Mutations in a minibinder designed against a pentapeptide repeat-containing protein

The target was a pentapeptide repeat-containing protein from Rhodobacterales.

Target sequence: MIKLLPVIIFCLLANPGNANESKTLASLIENRSCVGCNLSKLNLGLQDLQRVDLSGANLSDSYLVNVDLSNANLSNSDLSKTYMNGANLSAAKLVETDFEGAELELANFSQAIFINVNLVGAYLLHASISEEQLNNAKLCKTVLPNASTSYRDC

Starting binder sequence: GVEEAFESKDPRIQRVVEMAANAMEELVELEEAADEAEDEEEWEEKVEATRKRFEAKVIVLGGAVGVEDMEEFYEEMAERNLEVVKERRQ

Predicted starting complex, target first:
Amino acid sequence: MIKLLPVIIFCLLANPGNANESKTLASLIENRSCVGCNLSKLNLGLQDLQRVDLSGANLSDSYLVNVDLSNANLSNSDLSKTYMNGANLSAAKLVETDFEGAELELANFSQAIFINVNLVGAYLLHASISEEQLNNAKLCKTVLPNASTSYRDC
Amino acid sequence: GVEEAFESKDPRIQRVVEMAANAMEELVELEEAADEAEDEEEWEEKVEATRKRFEAKVIVLGGAVGVEDMEEFYEEMAERNLEVVKERRQ
Repeated sequence: MIKLLPVIIFCLLANPGNANESKTLASLIENRSCVGCNLSKLNLGLQDLQRVDLSGANLSDSYLVNVDLSNANLSNSDLSKTYMNGANLSAAKLVETDFEGAELELANFSQAIFINVNLVGAYLLHASISEEQLNNAKLCKTVLPNASTSYRDC
Repeated sequence: GVEEAFESKDPRIQRVVEMAANAMEELVELEEAADEAEDEEEWEEKVEATRKRFEAKVIVLGGAVGVEDMEEFYEEMAERNLEVVKERRQ
């Protein structure tokens, strides 16, 4: 409890906004596309990003709580260390997508396409994800929807 | 502010408000279990991870309601969510 106050200051200092980041986000929302772009350490929570093409994009360390990425193309994208609690990833294309260390509590993967997905260290408590999808992902120190930890691919 | 988040009629904002309260409740439970932790390092890691989950929700809410002072918003959110947890546990 007592340590809650200092952390916000660190987050704000570590993620300085600038004109390029604002233009990149505005372009993504308007064009529904930001292929290969740098969207790391941004606050994209609650955004409607349905059907966006984010293939090859770097979203690492971003805040994506309750974001709608349904039907998005996230192939070859870096989503490592993201906060995606409650994210809607239904029907998303997740080919070579990196979720290493991502927070995916309550995330919805219904009908998402999984090919070589990295879920090492991911936290999937209460996520909607099928056994078939998990079989197409790498699991090591991965907290599964039922709260158990998988070491399958360590 | 805080009232804008808690009184929002947007169900997506309300879902994040609920998730923040759930994370705070987990923090309270972890703090209460501190003396019983068999592995202090593991306990500290759980506390740190849970605190970061709470912070992520507060950051997203602050962005959504357009706060100018995120530090003040965080402090108020922490206080408000502790009150929510106390009410839940009665």

All structures and effects on binding were computed predictions rather than measurements.

The first round put lysine in place of the binder's Ala23, and predicted affinity fell sharply. Ala23, on helix 2, had made no stable contact with the target, and the variant could not be placed with confidence, so the contacts left the loss unexplained. The starting design remained the incumbent.

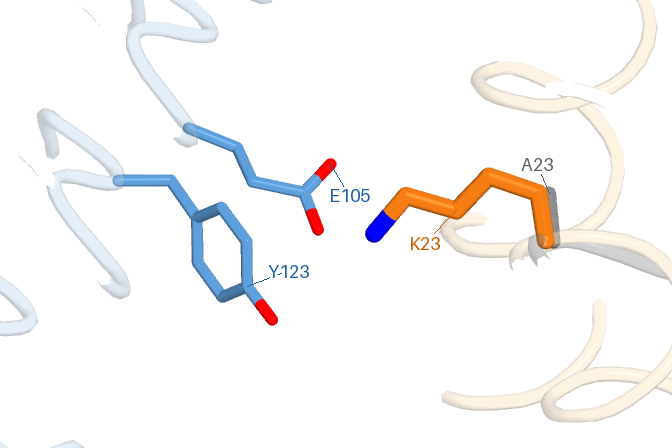
Lysine (orange) in place of Ala23 (gray), overlaid on the incumbent's pose, with target Glu105 and Tyr123 (blue). Throughout, dashed lines are the polar contacts of just the one model drawn; the text follows the consensus of the predictions, so the two can differ.

The binder with serine in place of its Val65 was a far weaker predicted hit than the incumbent. This helix 3 valine had no lasting contact with the target, yet no reliable complex emerged without it. A small polar side chain may have weakened the binder's own packing.

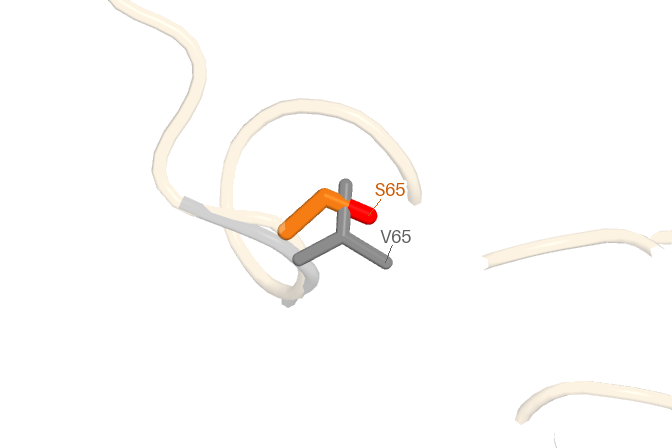
Serine in place of binder Val65, overlaid on the incumbent's pose, with no target residue nearby.

Against the incumbent, the variant with asparagine in place of Arg12 lost heavily on predicted affinity. From helix 2, Arg12 had lain against target Leu46 and hydrogen-bonded to its backbone, while its own backbone bonded to target Asn66. The variant had no dependable pose, suggesting that this particular design relied on arginine's reach.

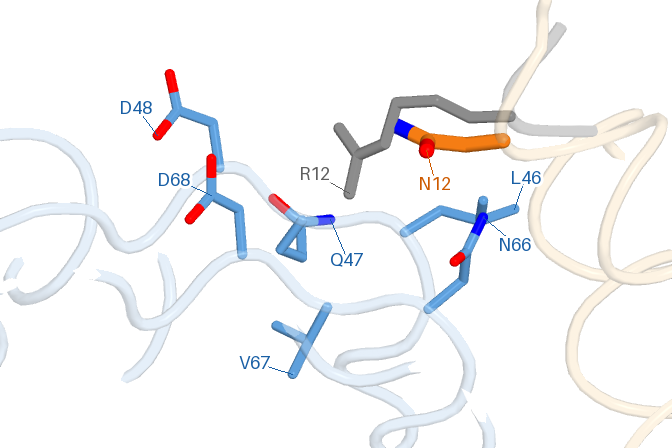
Asparagine in place of Arg12, overlaid on the incumbent's pose, with target Leu46 and Asn66.

With leucine in place of Arg15, glycine in place of Lys52 and phenylalanine in place of Arg53, predicted affinity fell steeply. Arg15 had hydrogen-bonded to target Asn66 and the Gly86 backbone. On helix 3, Lys52 had rested on target Tyr83, and Arg53 on target Tyr123 and Glu103, forming a salt bridge with the latter. The complex became uncertain, perhaps through lost positive charge or a helix loosened by glycine, but no single mutation could be blamed.

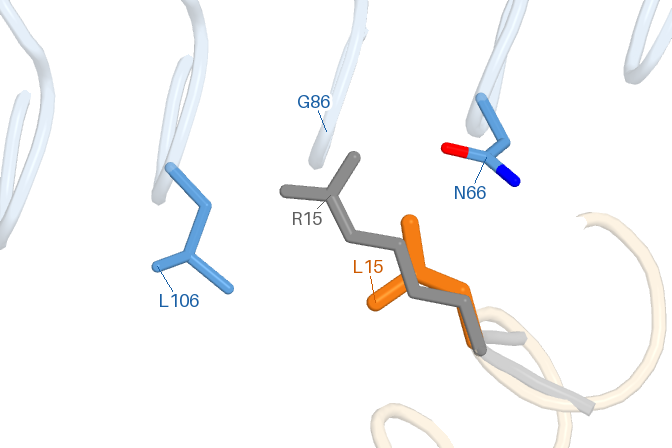
Leucine in place of Arg15, overlaid on the incumbent's pose, with target Asn66, Gly86 and Leu106.

The binder with aspartate in place of Asn22 was a much weaker hit in the prediction. Asn22, on helix 2, had no consistent partner on the target, and the contacts did not explain why a negative charge there left the binding arrangement unresolved.

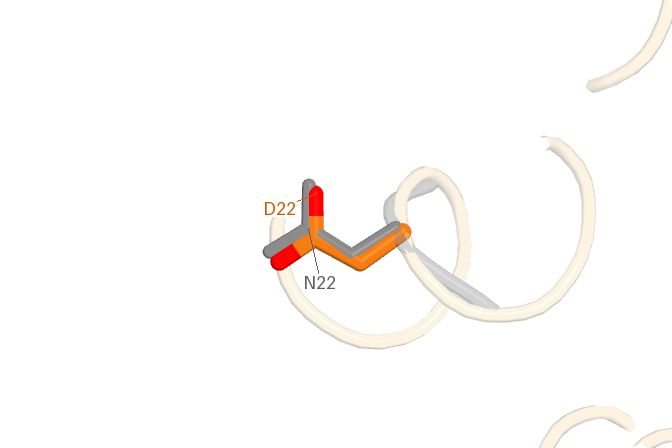
Aspartate in place of Asn22, overlaid on the incumbent's pose, with no target residue nearby.

Against the incumbent, serine in place of Val16 lost on predicted affinity. The helix 2 valine had nestled against target Leu46, Val65 and Asn66, which serine only grazed, probably because it offered too little nonpolar surface. Binder Ile59 and Met70 gained contacts with target Leu13 and Pro16, respectively, but Arg12 lost its backbone bond to target Asn66, and Lys52 left target Tyr83.

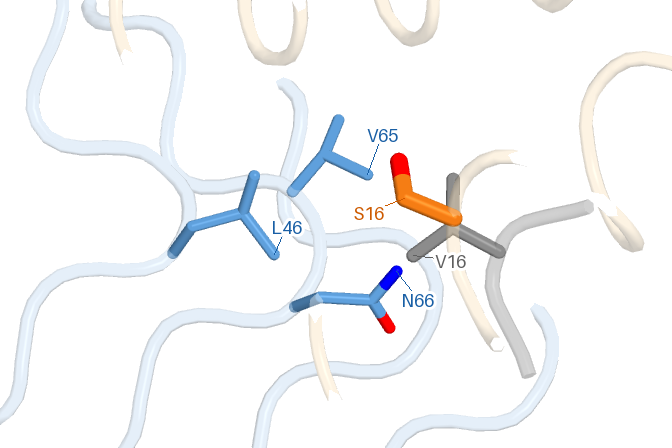
Serine in place of Val16, with target Leu46, Val65 and Asn66.

With asparagine in place of Ala56 and tyrosines in place of Gly63 and Glu71, computed affinity dropped greatly. Ala56, on helix 3, had sat against target Tyr63 and Tyr83. Gly63 had only brushed target Asn43, and Glu71, on helix 4, target Ile8, Ile9 and Leu12. No trustworthy pose resulted. Crowding was plausible, since every replacement was larger, but their effects could not be separated.

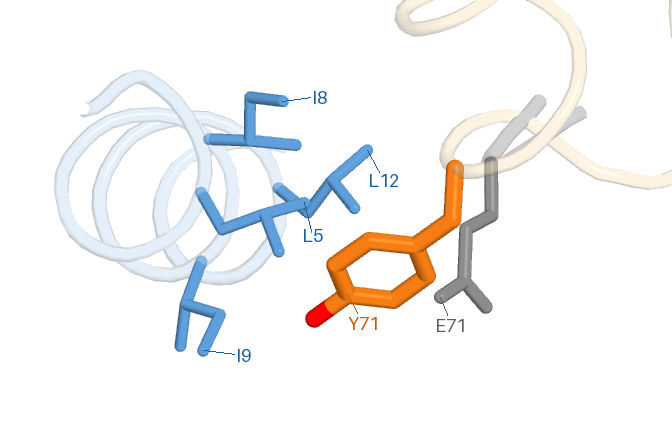
Tyrosine in place of Glu71, with target Leu5, Ile8, Ile9 and Leu12.

The binder with asparagine in place of Arg12, alanine in place of Lys57 and valine in place of Leu82 was a stronger predicted hit and became the incumbent. Asn12 kept the backbone bond to target Asn66 but released target Leu46. Ala57 gave up lysine's packing against target Asn85 and its salt bridge with Glu105, while Val82 just reached target Ile2. Binder Arg53 switched its salt bridge from target Glu103 to Glu105, Arg15 lost its bond to target Gly86, and Met19 left target Leu106. These changes, mostly losses, did not explain the gain. Since Asn12 alone had been harmful, its effect apparently depended on the accompanying mutations.

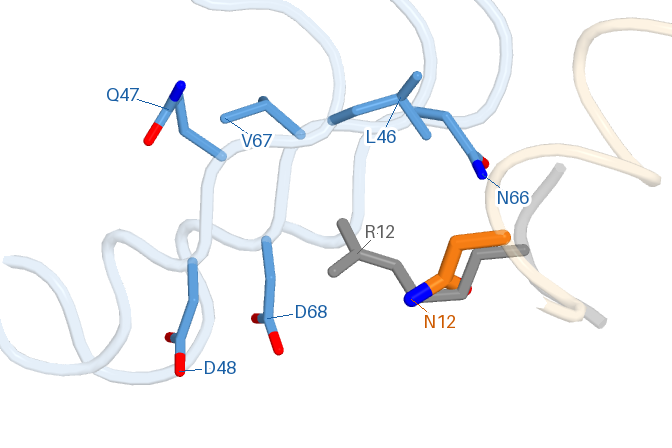
Asparagine in place of Arg12, with target Leu46, Asp48, Asn66 and Asp68.

Against the new incumbent, valine in place of Ala64 lost by a wide margin on predicted affinity. The helix 3 alanine had lightly touched target Leu46, and the variant found no convincing placement. A branched side chain may have been too bulky there, or less suited to the helix.

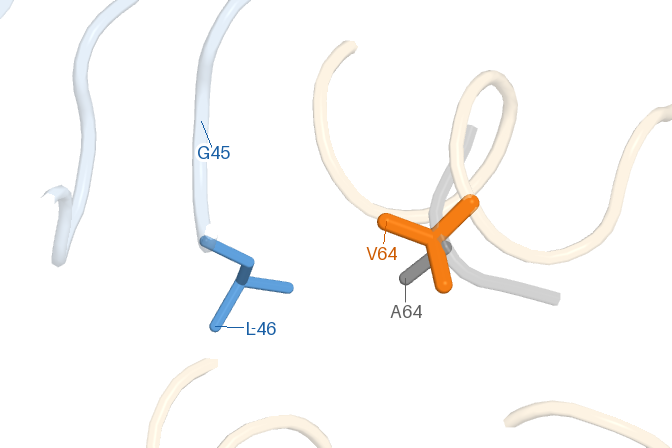
Valine in place of Ala64, with target Gly45 and Leu46.

With tryptophan in place of Ala56, predicted affinity again fell sharply. Alanine's methyl group had fitted against target Tyr63 and Tyr83, whereas the variant could not be reliably positioned. The two rings probably left room for only a small side chain, consistent with the earlier round that included asparagine here.

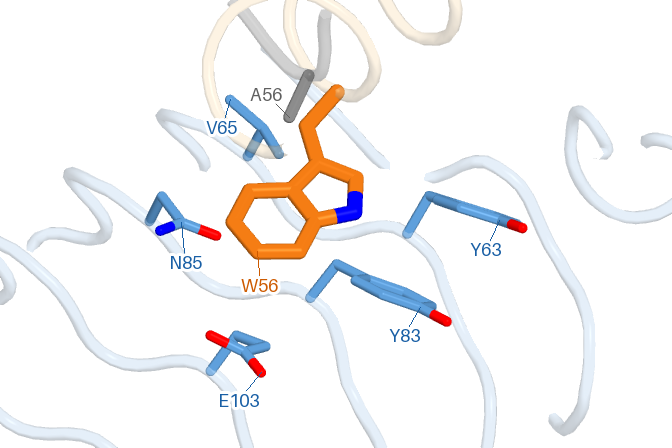
Tryptophan in place of Ala56, with target Tyr63, Val65 and Tyr83.

The binder with phenylalanine in place of Leu27, tyrosine in place of Glu71 and glycine in place of Ala78 was a weaker predicted hit. Leu27 had skimmed target Leu4 and Leu5, and Ala78 target Leu5. The pose shifted, and none of the new residues held a steady contact. Together they may have disturbed the surface that received the target's nonpolar N-terminal segment.

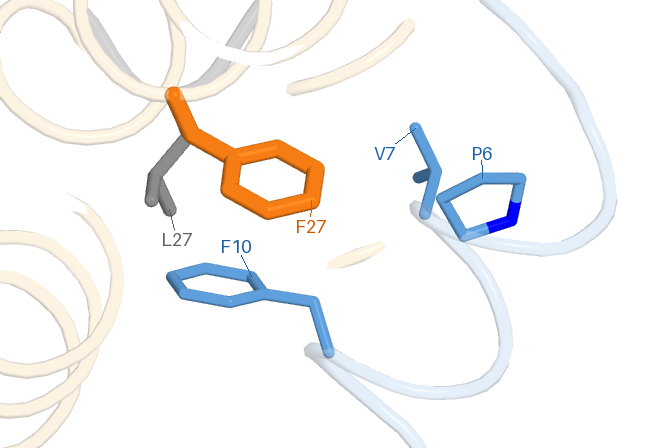
Phenylalanine in place of Leu27, the old binder overlaid on the new pose, with target Pro6, Val7 and Phe10.

Against the incumbent, valine in place of Glu71 lost heavily on computed affinity. The glutamate had no stable target contact in this incumbent, and valine only grazed target Leu12. The binder shifted, bringing its Met19, Glu31 and Ile59 against target Val65, Val7 and Pro16, respectively. The added contacts did not explain the loss, though the altered pose may have fitted less well overall.

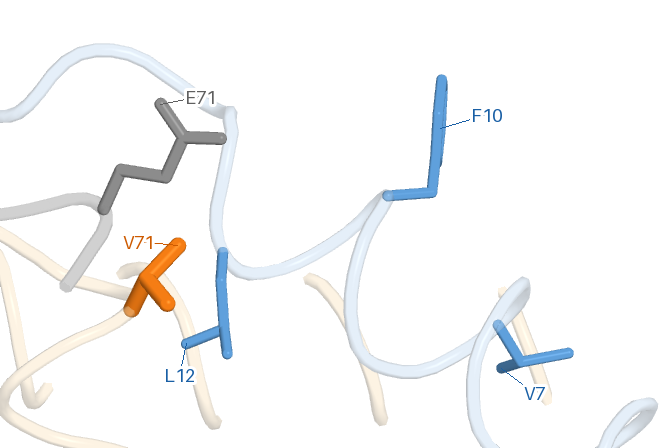
Valine in place of Glu71, with target Val7, Phe10 and Leu12.

With serine in place of Arg15, asparagine in place of Val16 and phenylalanine in place of Ala56, predicted affinity plunged. Arg15 had by then only a marginal contact with target Asn66, but Val16 still lay against target Leu46, Val65 and Asn66, and Ala56 against the two target tyrosines. No credible complex emerged. Polarity at position 16 and bulk at 56 were both plausible causes, although neither was isolated here.

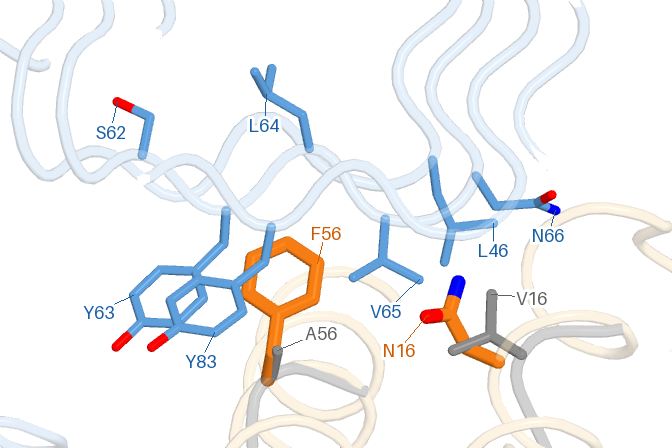
Phenylalanine in place of Ala56 and asparagine in place of Val16, overlaid on the incumbent's pose, with target Leu46, Tyr63, Val65, Asn66 and Tyr83.

The binder with threonine in place of Val16 was a comparable predicted hit, and the incumbent was kept. Threonine traded valine's packing for a hydrogen bond to target Asn66. Binder Asn12 lost its backbone bond to that residue, while Met19 settled against it and Met70 against target Leu13. Threonine's valine-like shape and new bond may explain why it was tolerated where serine had not been.

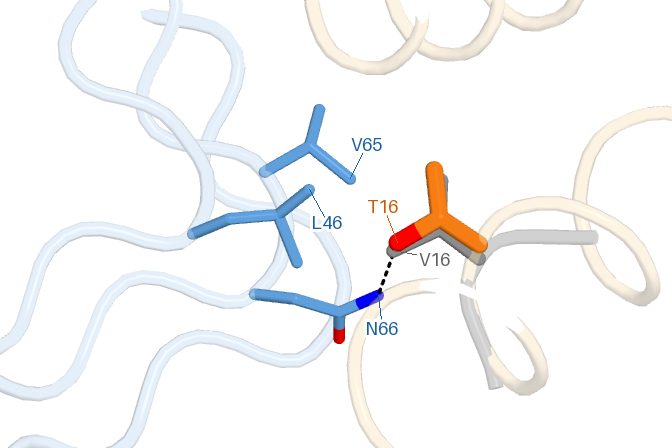
Threonine in place of Val16, with target Leu46, Val65 and Asn66.

Against the incumbent, the variant with valine in place of Ile13, arginine in place of Leu27 and leucine in place of Arg53 lost badly on predicted affinity. In a shifted pose, Val13 still brushed target Leu46, and Arg27 grazed target Met1 and Ile2 rather than Leu4 and Leu5. Leu53 met target Asn85, giving up arginine's packing against Glu103 and salt bridge with Glu105. Removing a positive charge from this acidic patch may have contributed.

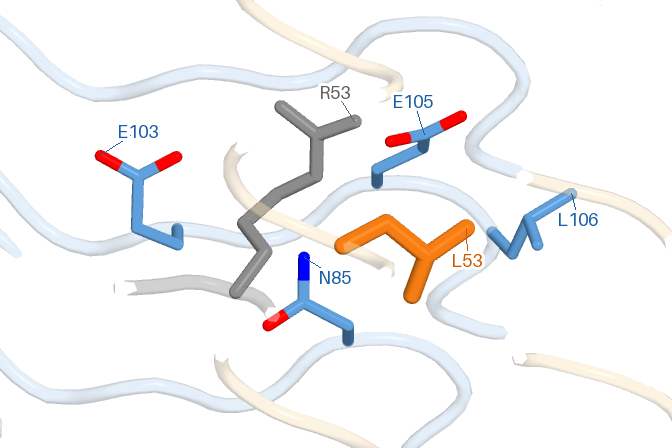
Leucine in place of Arg53, with target Asn85, Glu103 and Glu105.

With glutamine in place of Arg15, predicted affinity rose, and the variant became the incumbent. Where arginine had hardly engaged target Asn66, glutamine formed a hydrogen bond. Its shorter, neutral side chain, able both to donate and to accept such bonds, probably paired more readily with the target's amide.

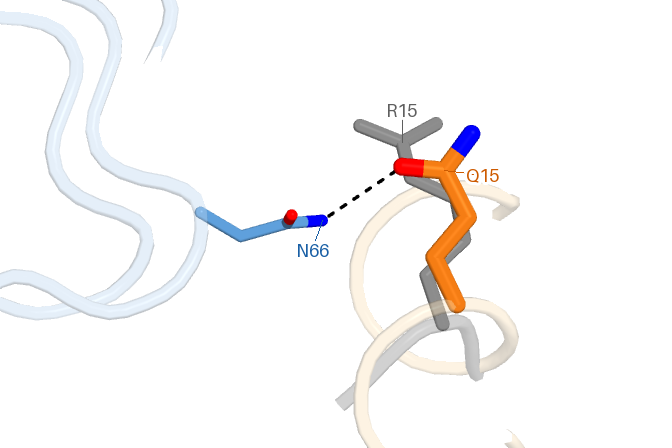
Glutamine in place of Arg15, with target Asn66.

The binder with lysine in place of Ala23 was a stronger predicted hit than this incumbent and replaced it. Alanine had made no steady contact, whereas lysine reached target Glu105 to form a salt bridge. Binder Arg53 regained its bridge with target Glu103 and its contact with Tyr123, and Val60 met target Tyr63, although Met19 left target Asn85. The same mutation had been very damaging in the first round, when binder Lys57 already paired with target Glu105. Removing Lys57 may have freed that partner, though other intervening mutations could also have mattered.

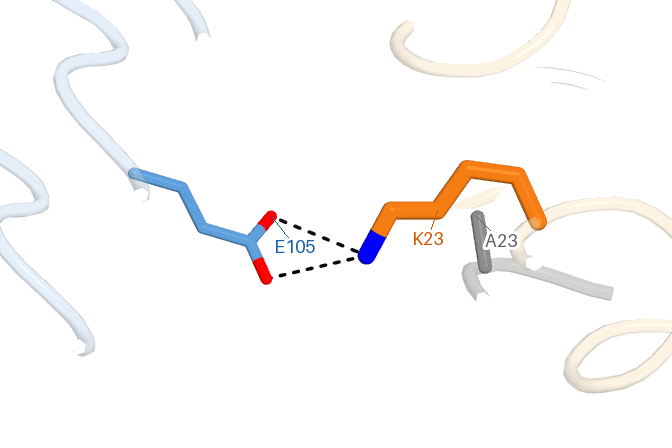
Lysine in place of Ala23, with target Glu105.

Against the incumbent, alanine in place of Lys52 lost on predicted affinity and was not kept. Both residues lay against target Tyr83, so the contacts alone did not explain the difference. Lysine's longer chain may have covered more of the ring.

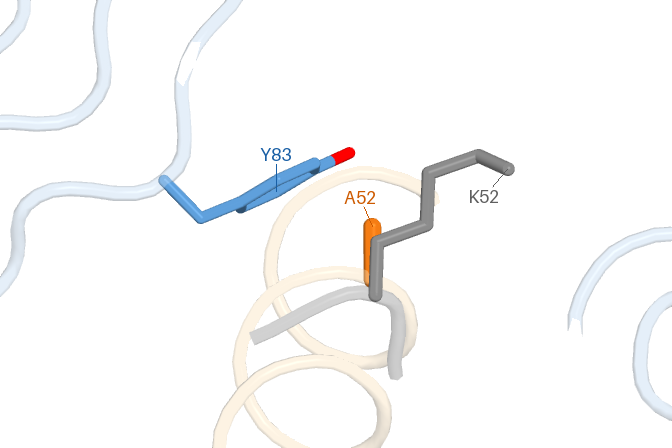
Alanine in place of Lys52, with target Tyr83.

The best design overall therefore carried Asn12, Gln15, Lys23, Ala57 and Val82. Its interface was modelled with confidence, and its predicted binding was far better than that of the starting design.

Final binder sequence: GVEEAFESKDPNIQQVVEMAANKMEELVELEEAADEAEDEEEWEEKVEATRKRFEAAVIVLGGAVGVEDMEEFYEEMAERNVEVVKERRQ

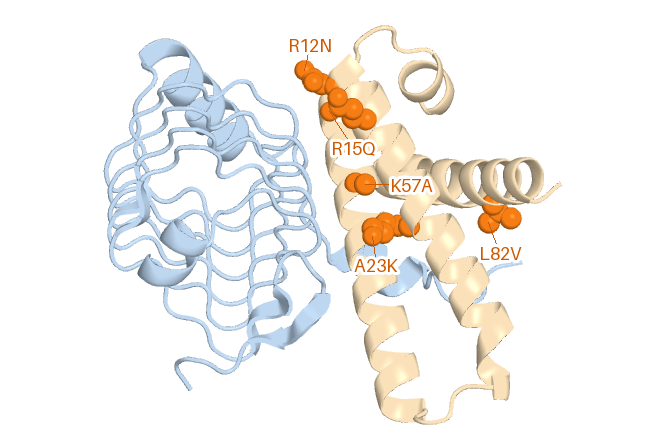
The final complex, with the target pale blue, the binder pale orange and the mutated side chains as orange spheres.

The predictions favored an interface carried by binder helices 2 and 3. Around target Leu46, Val65 and Asn66, they favored compact, branched side chains, supplied by binder Ile13, Val16 and Val60, with threonine tolerated at position 16. Target Asn66 took hydrogen bonds from binder Gln15 and the backbone of Asn12. Target Tyr63 and Tyr83 suited a small alanine at binder position 56, flanked by Ile59 and the long Lys52. The target's Glu103 and Glu105 were best served by one positive partner each, Arg53 and Lys23, with alanine at 57. Binder Met24, Leu27 and Glu31 lay along the target's nonpolar N-terminus.

The predictions disfavored larger side chains at binder positions 56 and 64, serine at 16 and alanine at 52. They also penalized aspartate at 22, serine at 65 and valine at 71, although those positions had lacked steady target contacts. Asn12 and Lys23 were favored only alongside other mutations, and neither helped the starting design alone.